# Editing a nanobody against a RusA family endodeoxyribonuclease

The target is a RusA family crossover junction endodeoxyribonuclease from Sphingomonadales: MRVTLDADPKPTPRPRARVIAVKGRRPLASFYSPKEYKTWQTHVGKLLAGCEAPPAPLEGPLRVELVFTAERPKTTKLPHPRPDLDNLVKAVLDVVTSDGRFWIDDAQVSELCARKQWGEAGKIELLIGEA

The starting binder is a nanobody, numbered sequentially along its chain: QVQLQESGGGLEQAGDSLRLSCAASGLTFRLAQMGWFRQAPGKEREFVAYINAFDGDTYYTNSVKGRFTISRDNAKNTVYLQMNSLKPEDTAVYYCARVLGLNPGPSVSEVAYWGQGTQVTVSS

Predicted starting complex, target first:
């Protein structure tokens, strides 16, 4: 089954221990607050809730394919979006797991293919099938 | 296998307080929307309280607002229902539930997993 979410990809927060020691400054690895991440989770969760789901959570081992599209900043020289791909994957799998209509536990994901790319607007594309 | 195990039910007097617990296993608890439902004798199971996994927002059926509080402890994989100012009308079997999606005030059709239930009896 195919799901498309018109939202900016966001990585799950992962604080860096050495950066955290800088008093009065946010860690470099955390560009946004836990509240902003929860707001993003709620937003993407609402988009997902509006998508068709199977009549019951899928069982057995699953294959998941993900494409993350980020809007290219005019000033960037990077050939790819900056957030680490594994953190982008984790953030989306958490939202799908929280929804609960597609699978019971992301431990069921036995095969995973993911990519990130620049594009015109933020988008998250998800393909779920049997592994 | 998902398992939800309620505890803490019992016989109380009107006006008393009681705290229910629900221990969960077989799911990623920190991501699960959780709720409490109840079923009085001869009545259909009804929504009581809901807690969102992301922001922790809570929602209650009108008859328990201000008296009942749902909370969660992700470290213990446990959801709670604190029931204050109990009334005889609160007499029911209380069920812990894993709720699907993000709808506040979910119906029984939006529940993926139920606990076994715990009896709460409130006498006048």
């Amino acid at each position: 089954m195919r799901v498309t979410l018109d939202a900016d990809p966001k990585p799950t927060p992962r604080p860096r221990a050495r950066v955290i020691a800088v008093k009065g400054r946010r860690p470099l690895a955390s560009f946004y607050s836990p509240k902003e991440y929860k707001t993003w989770q709620t937003h993407v969760g609402k988009l997902l809730a509006g998508c068709e789901a199977p009549p019951a959570p899928l069982e057995g081992p699953l294959r998941v394919e993900l494409v993350f599209t980020a809007e290219r900043p005019k000033t960037t020289k990077l050939p790819h979006p900056r957030p680490d791909l594994d953190n982008l994957v984790k953030a989306v799998l958490d939202v799908v797991t929280s929804d609960g209509r597609f699978w019971i536990d992301d431990a069921q994901v036995s095969e995973l293919c993911a990519r990130k790319q620049w594009g015109e607007a933020g988008k998250i594309e998800l393909l779920i099938g049997e592994a | 296998q998902v398992q939800l195990q309620e505890s803490g039910g019992g016989l109380e007097q009107a006006g008393d307080s009681l705290r229910l617990s629900c221990a969960a296993s077989g799911l990623t608890f920190r991501l699960a929307q959780m709720g409490w439902f109840r079923q009085a004798p001869g009545k259909e199971r009804e929504f009581v309280a809901y807690i969102n996994a992301f922001d922790g927002d809570t929602y209650y059926t009108n008859s328990v607002k201000g008296r009942f509080t749902i909370s969660r402890d992700n470290a213990k994989n446990t959801v709670y229902l604190q029931m204050n100012s109990l009334k005889p009308e609160d007499t029911a079997v209380y069920y812990c539930a894993r709720v699907l999606g993000l709808n506040p005030g979910p119906s029984v059709s939006e529940v993926a997993y139920w606990g076994q239930g715990t009896q709460v009896t409130v006498s006048s």

Nothing here is measured in a lab: every structure and every outcome is a computational prediction.

## CDR1 and CDR3 around target S98

L31→G + Y113→M appears to impair predicted binding severely relative to the starting design, our first template. Binder L31, in CDR1, packs against target D94, T97 and S98 and makes a backbone hydrogen bond to S98, while binder Y113, in CDR3, only grazes target I104. The variant has no reliable pose. Glycine removes the leucine's packing surface, a plausible cause, but the two edits cannot be separated.

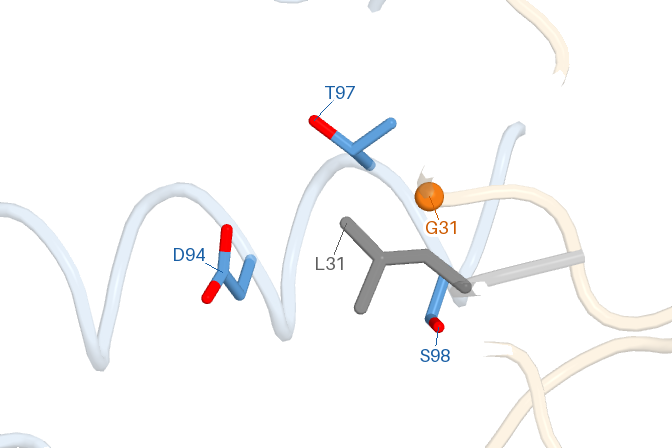
L31→G beside target D94, T97 and S98, with the old side chain gray, the new one orange and target residues blue. Throughout, dashed lines are the polar contacts of just the one model drawn; the text goes by what most predictions agree on, which may be fewer bonds.

L100→K: predicted binding deteriorates versus the template. In CDR3, the leucine lies against target G100 and R101, whereas lysine keeps only the R101 contact. Losing the fit against the glycine and bringing a positive charge near an arginine could both contribute.

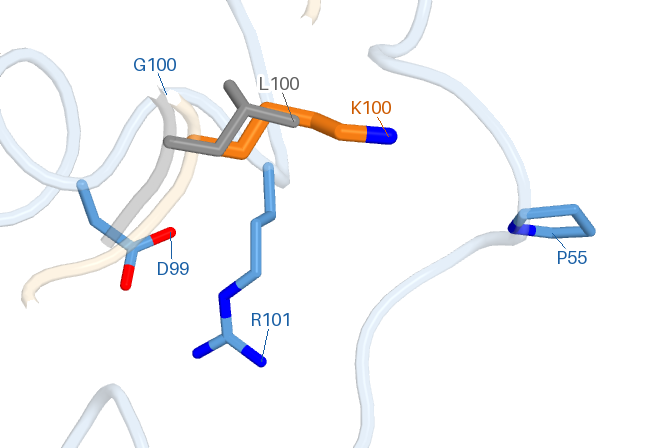
L100→K with target P55, D99, G100 and R101.

Modelled engagement of the target by the G26→L + R98→S + Y113→W variant wanes sharply. Binder G26, in CDR1, sits at the edge of target I104 and D105, and binder Y113 also brushes I104. Binder R98, in CDR3, hydrogen-bonds to the backbone of target T97 and S98. Serine is probably too short to do the same, but with three edits and no dependable pose, the cause stays open.

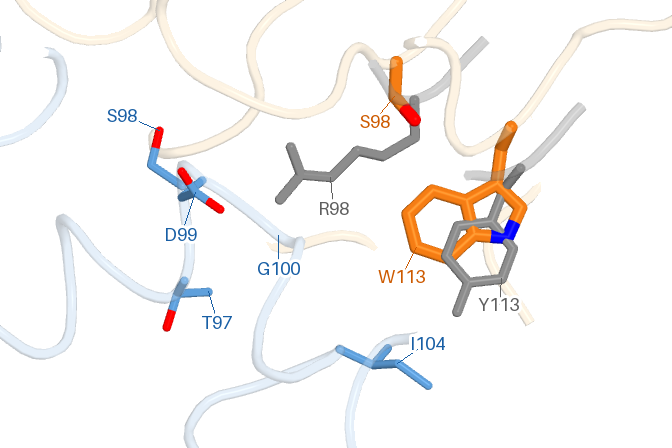
R98→S + Y113→W with target T97, S98, D99, G100 and I104.

## CDR1 at the acidic patch, and its CDR3 neighbors

T28→R + R30→S + G56→Y appears to improve predicted binding. Before the edits, binder T28 hydrogen-bonds to target D105, and binder R30 forms a salt bridge with target D94. The new R28 reaches both D94 and D106, although, like R30 before it, it lies near the positive target K90. Binder S30 and Y56 (CDR2) make no lasting contact. Elsewhere, binder Q33 gains a hydrogen bond to the backbone of target S98, and binder L102 settles against target T42.

The arginine seems better placed among the aspartates at position 28, though no edit is tested alone. This variant becomes the template.

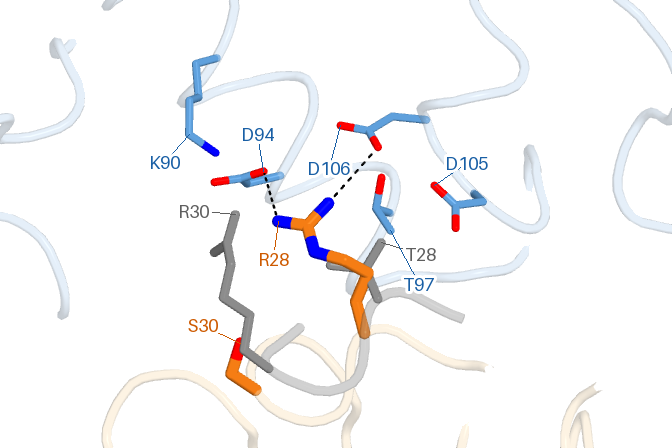
T28→R + R30→S with target K90, D94, T97, D105 and D106.

R28→K + R98→F + L100→T: computed binding falls far below the template's. The model cannot place this variant with confidence. Lysine retains binder R28's charge but lacks its broad hydrogen-bonding group, phenylalanine cannot replace binder R98's bonds to the target backbone, and threonine offers less surface to target G100 and R101. Any of these could matter.

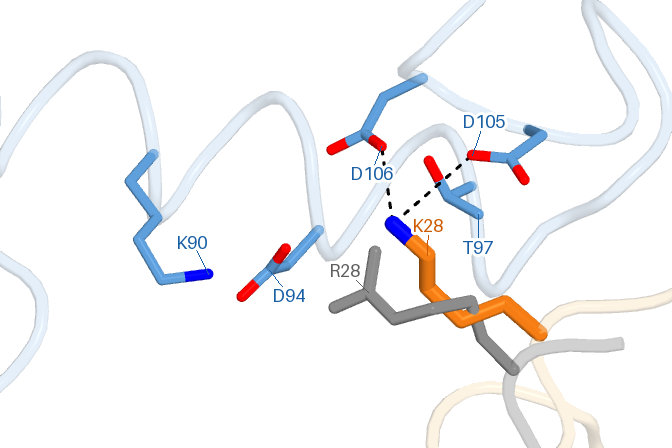
R28→K with target K90, D94, T97, D105 and D106.

Predicted engagement by the L31→R + L100→F variant drops steeply, and no trustworthy pose emerges. Arginine at binder position 31 might look like a partner for target D94, but it puts a long, charged chain where leucine packs, in the vicinity of target K90. The bulkier ring at binder position 100 may share the blame.

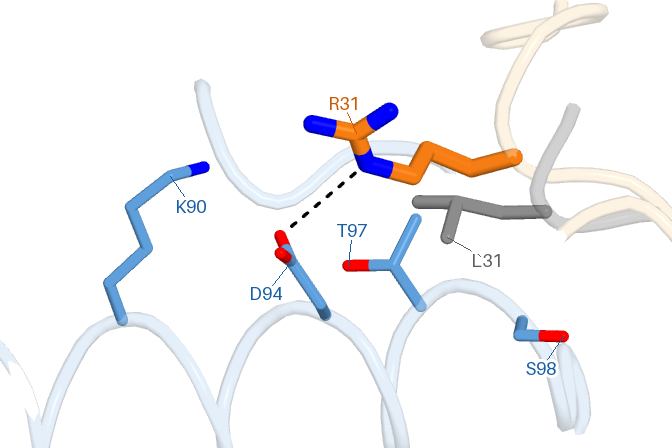
L31→R with target K90, D94, T97 and S98.

R28→Q + L31→I + L100→F appears to weaken modelled binding greatly. Binder Q28 hydrogen-bonds to target D106, but the salt bridges are gone. Binder I31 preserves the leucine's contacts, and binder F100 keeps target G100 and R101 while adding P57. The lost charge pairing is the most visible suspect, although keeping the same neighbors does not guarantee that the other two side chains fit equally well.

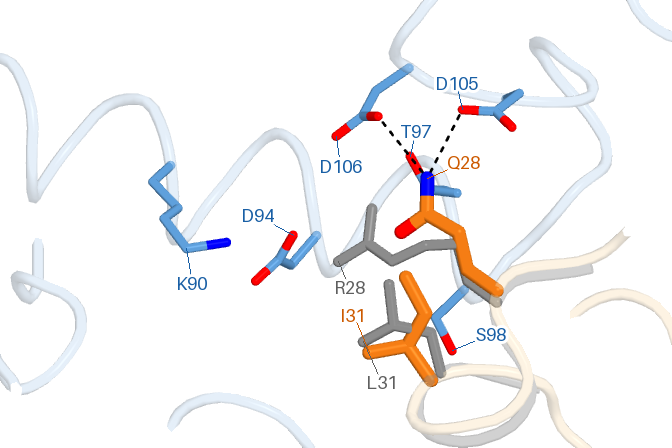
R28→Q + L31→I with target K90, D94, T97, S98, D105 and D106.

L100→I: predicted binding declines relative to the template. Like lysine earlier, isoleucine touches target R101 but loses G100, and new packing of binder Y113 on target I104 does not compensate. Isoleucine is as hydrophobic as leucine but branches closer to the backbone, which suggests that shape matters here.

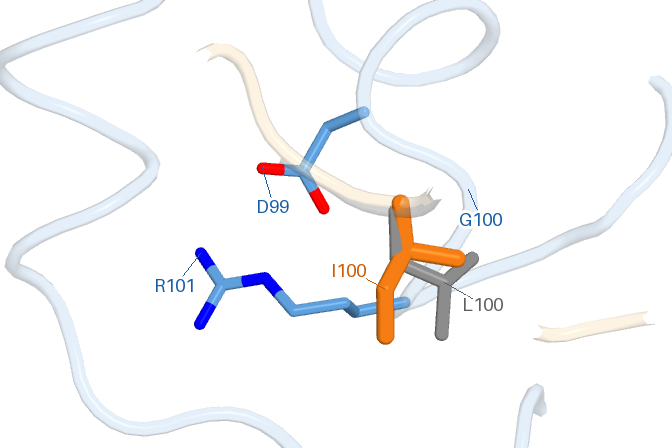
L100→I with target D99, G100 and R101.

Computed engagement by the R28→I + L31→T + A53→V variant fades markedly, leaving no credible pose. Isoleucine cannot pair with target D94 and D106, and threonine shrinks the nonpolar surface available to target D94, T97 and S98. Valine adds bulk in CDR2, where binder A53 just brushes target S98. Their separate effects are unknown.

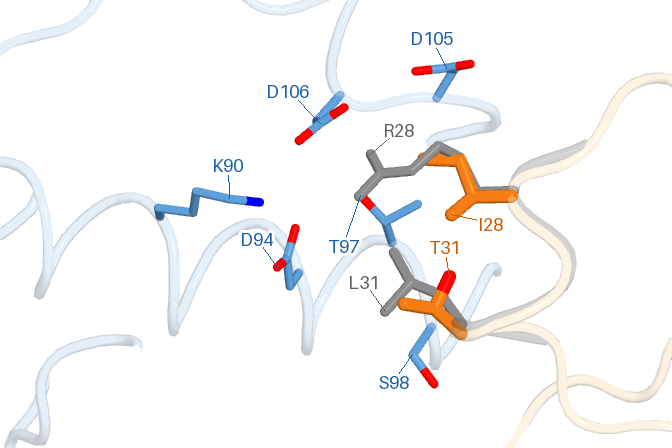
R28→I + L31→T, laid onto the template's pose, with target K90, D94, T97, S98, D105 and D106.

R28→T + L100→I + L102→F appears to cut predicted binding substantially. Binder T28 recovers its original hydrogen bond to target D105, but with serine now at binder position 30, neither site offers D94 a salt bridge. Binder I100 again loses target G100. At binder position 102, leucine lies on target T42, G45 and K46, whereas phenylalanine shifts to G45, S98 and D99. The drop exceeds that of L100→I alone, so the other edits probably add a cost.

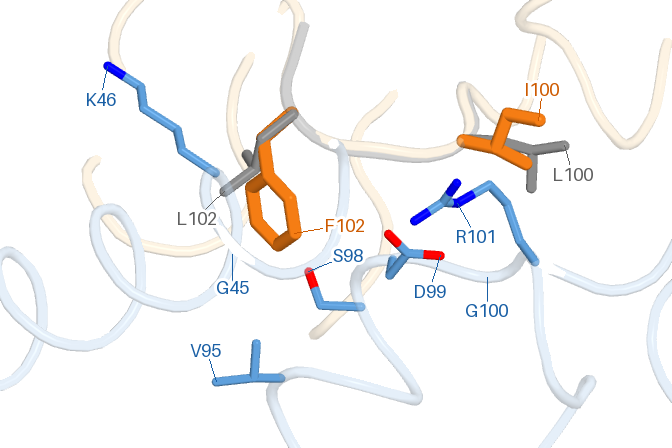
L100→I + L102→F with target G45, K46, V95, S98, D99, G100 and R101.

## CDR2 and the target's helices

F54→D: modelled binding deteriorates drastically versus the template. Binder F54 packs against target Q41, V95 and S98, bridging two helices, and has a backbone hydrogen bond to target K38. With aspartate, the model finds no convincing pose. This lone edit shows that the position matters, probably because a small, charged group cannot replace the ring's packing and is costly to bury.

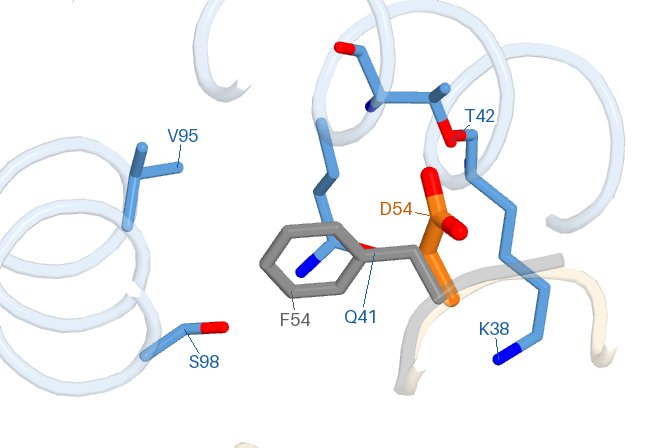
F54→D, laid onto the template's pose, with target K38, Q41, T42, V95 and S98.

Predicted engagement by the Q33→N + N52→T variant intensifies. Binder Q33, in CDR1, hydrogen-bonds to target S98, including its backbone, while the shorter asparagine hardly reaches it. Binder position 52, in CDR2, has no persistent contact before or after, and binder L102 loses target T42. The contacts do not explain the gain, but they suggest that the glutamine's bonds are dispensable. Both edits pass into the template.

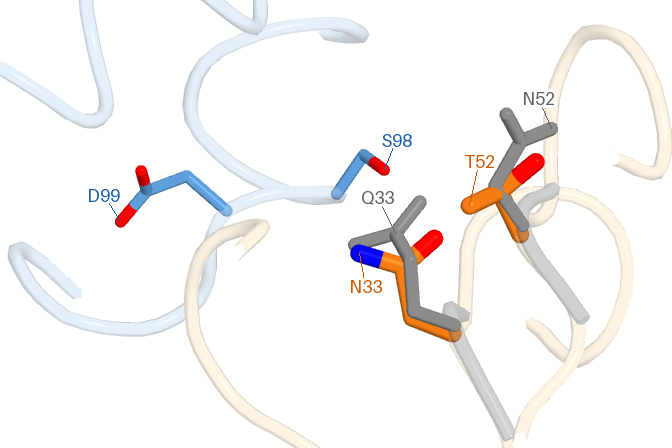
Q33→N + N52→T with target S98 and D99.

## The CDR3 loop

G105→Q appears to strengthen predicted binding. Neither side chain holds a contact with the target, and binder L102 loses its packing on target G45. Replacing a flexible glycine might steady the loop, but that is conjecture, as no new contact accounts for the result. The template now carries Q105.

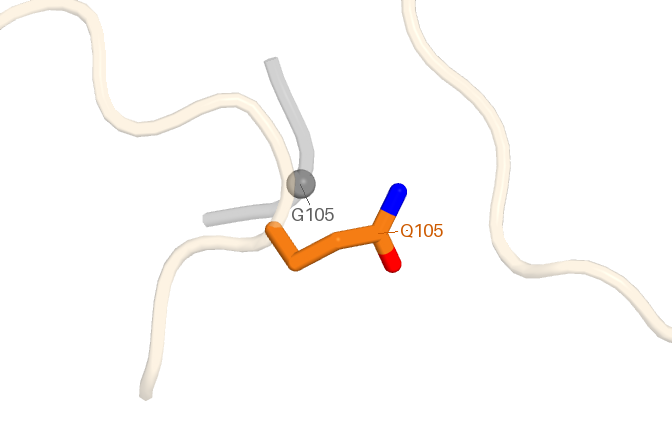
G105→Q, with no target residue close enough to be drawn.

G101→Q: computed binding worsens greatly against the template. Binder G101 makes a backbone-to-backbone hydrogen bond with target D99. Glutamine keeps it, packs against target A49 and R101, and hydrogen-bonds to R101. Binder D55 also gains a hydrogen bond to target T42, binder L100 regains target R101, and binder L102 trades target A49 for T42. These added contacts do not explain the loss. Perhaps the loop needs glycine's backbone freedom, or a side chain here crowds the fit.

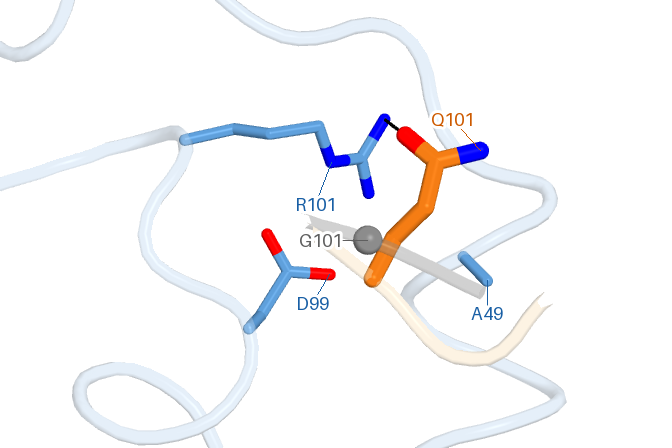
G101→Q with target A49, D99 and R101.

## Back to CDR2

Modelled engagement by the A53→M + F54→D variant wanes severely, with no reliable pose. Binder A53 only skims target K38 and S98, and methionine adds considerable bulk there. Aspartate again removes the ring that lies on target Q41, V95 and S98. Since F54→D alone caused a large loss earlier, it probably suffices here too, and methionine shows no sign of offsetting it.

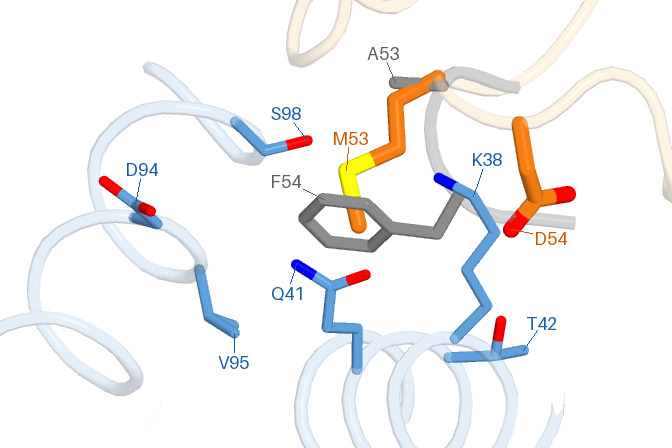
A53→M + F54→D, laid onto the template's pose, with target K38, Q41, T42, D94, V95 and S98.

## What this target wants from a binder

The best design carries T28→R + R30→S + Q33→N + N52→T + G56→Y + G105→Q. It has a confidently modelled interface and is predicted to bind far better than the starting nanobody.

Its sequence is: QVQLQESGGGLEQAGDSLRLSCAASGLRFSLANMGWFRQAPGKEREFVAYITAFDYDTYYTNSVKGRFTISRDNAKNTVYLQMNSLKPEDTAVYYCARVLGLNPQPSVSEVAYWGQGTQVTVSS

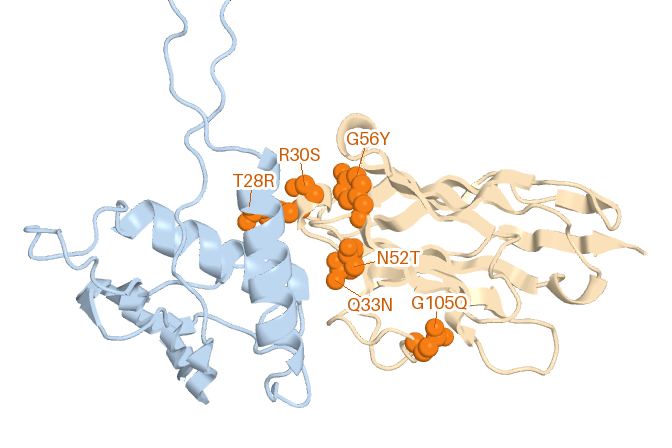
The final complex, with the target pale blue, the binder pale orange and side chains that differ from the start as orange spheres.

The predictions favor a binder that surrounds target D94 through R101. Single edits give the clearest evidence, supporting binder F54's nonpolar ring against target Q41, V95 and S98, binder L100's shape against target G100, and a glycine at binder position 101, whose backbone pairs with target D99.

Combined edits give more tentative support to binder R28 between target D94 and D106, binder L31 against target D94, T97 and S98, and binder R98 reaching the backbone of target T97 and S98. Binder L102 on target K46 and A49, and binder D55 on target T42, complete the final interface. Glutamine is favored over glycine at binder position 105, despite making no steady contact.

On the binder, the predictions argue against aspartate at 54, lysine or isoleucine at 100, glutamine at 101 and, less directly, giving up the positive charge at 28. They also caution against judging an edit by its added contacts, since a variant can touch more of this target and still be predicted to bind much less well.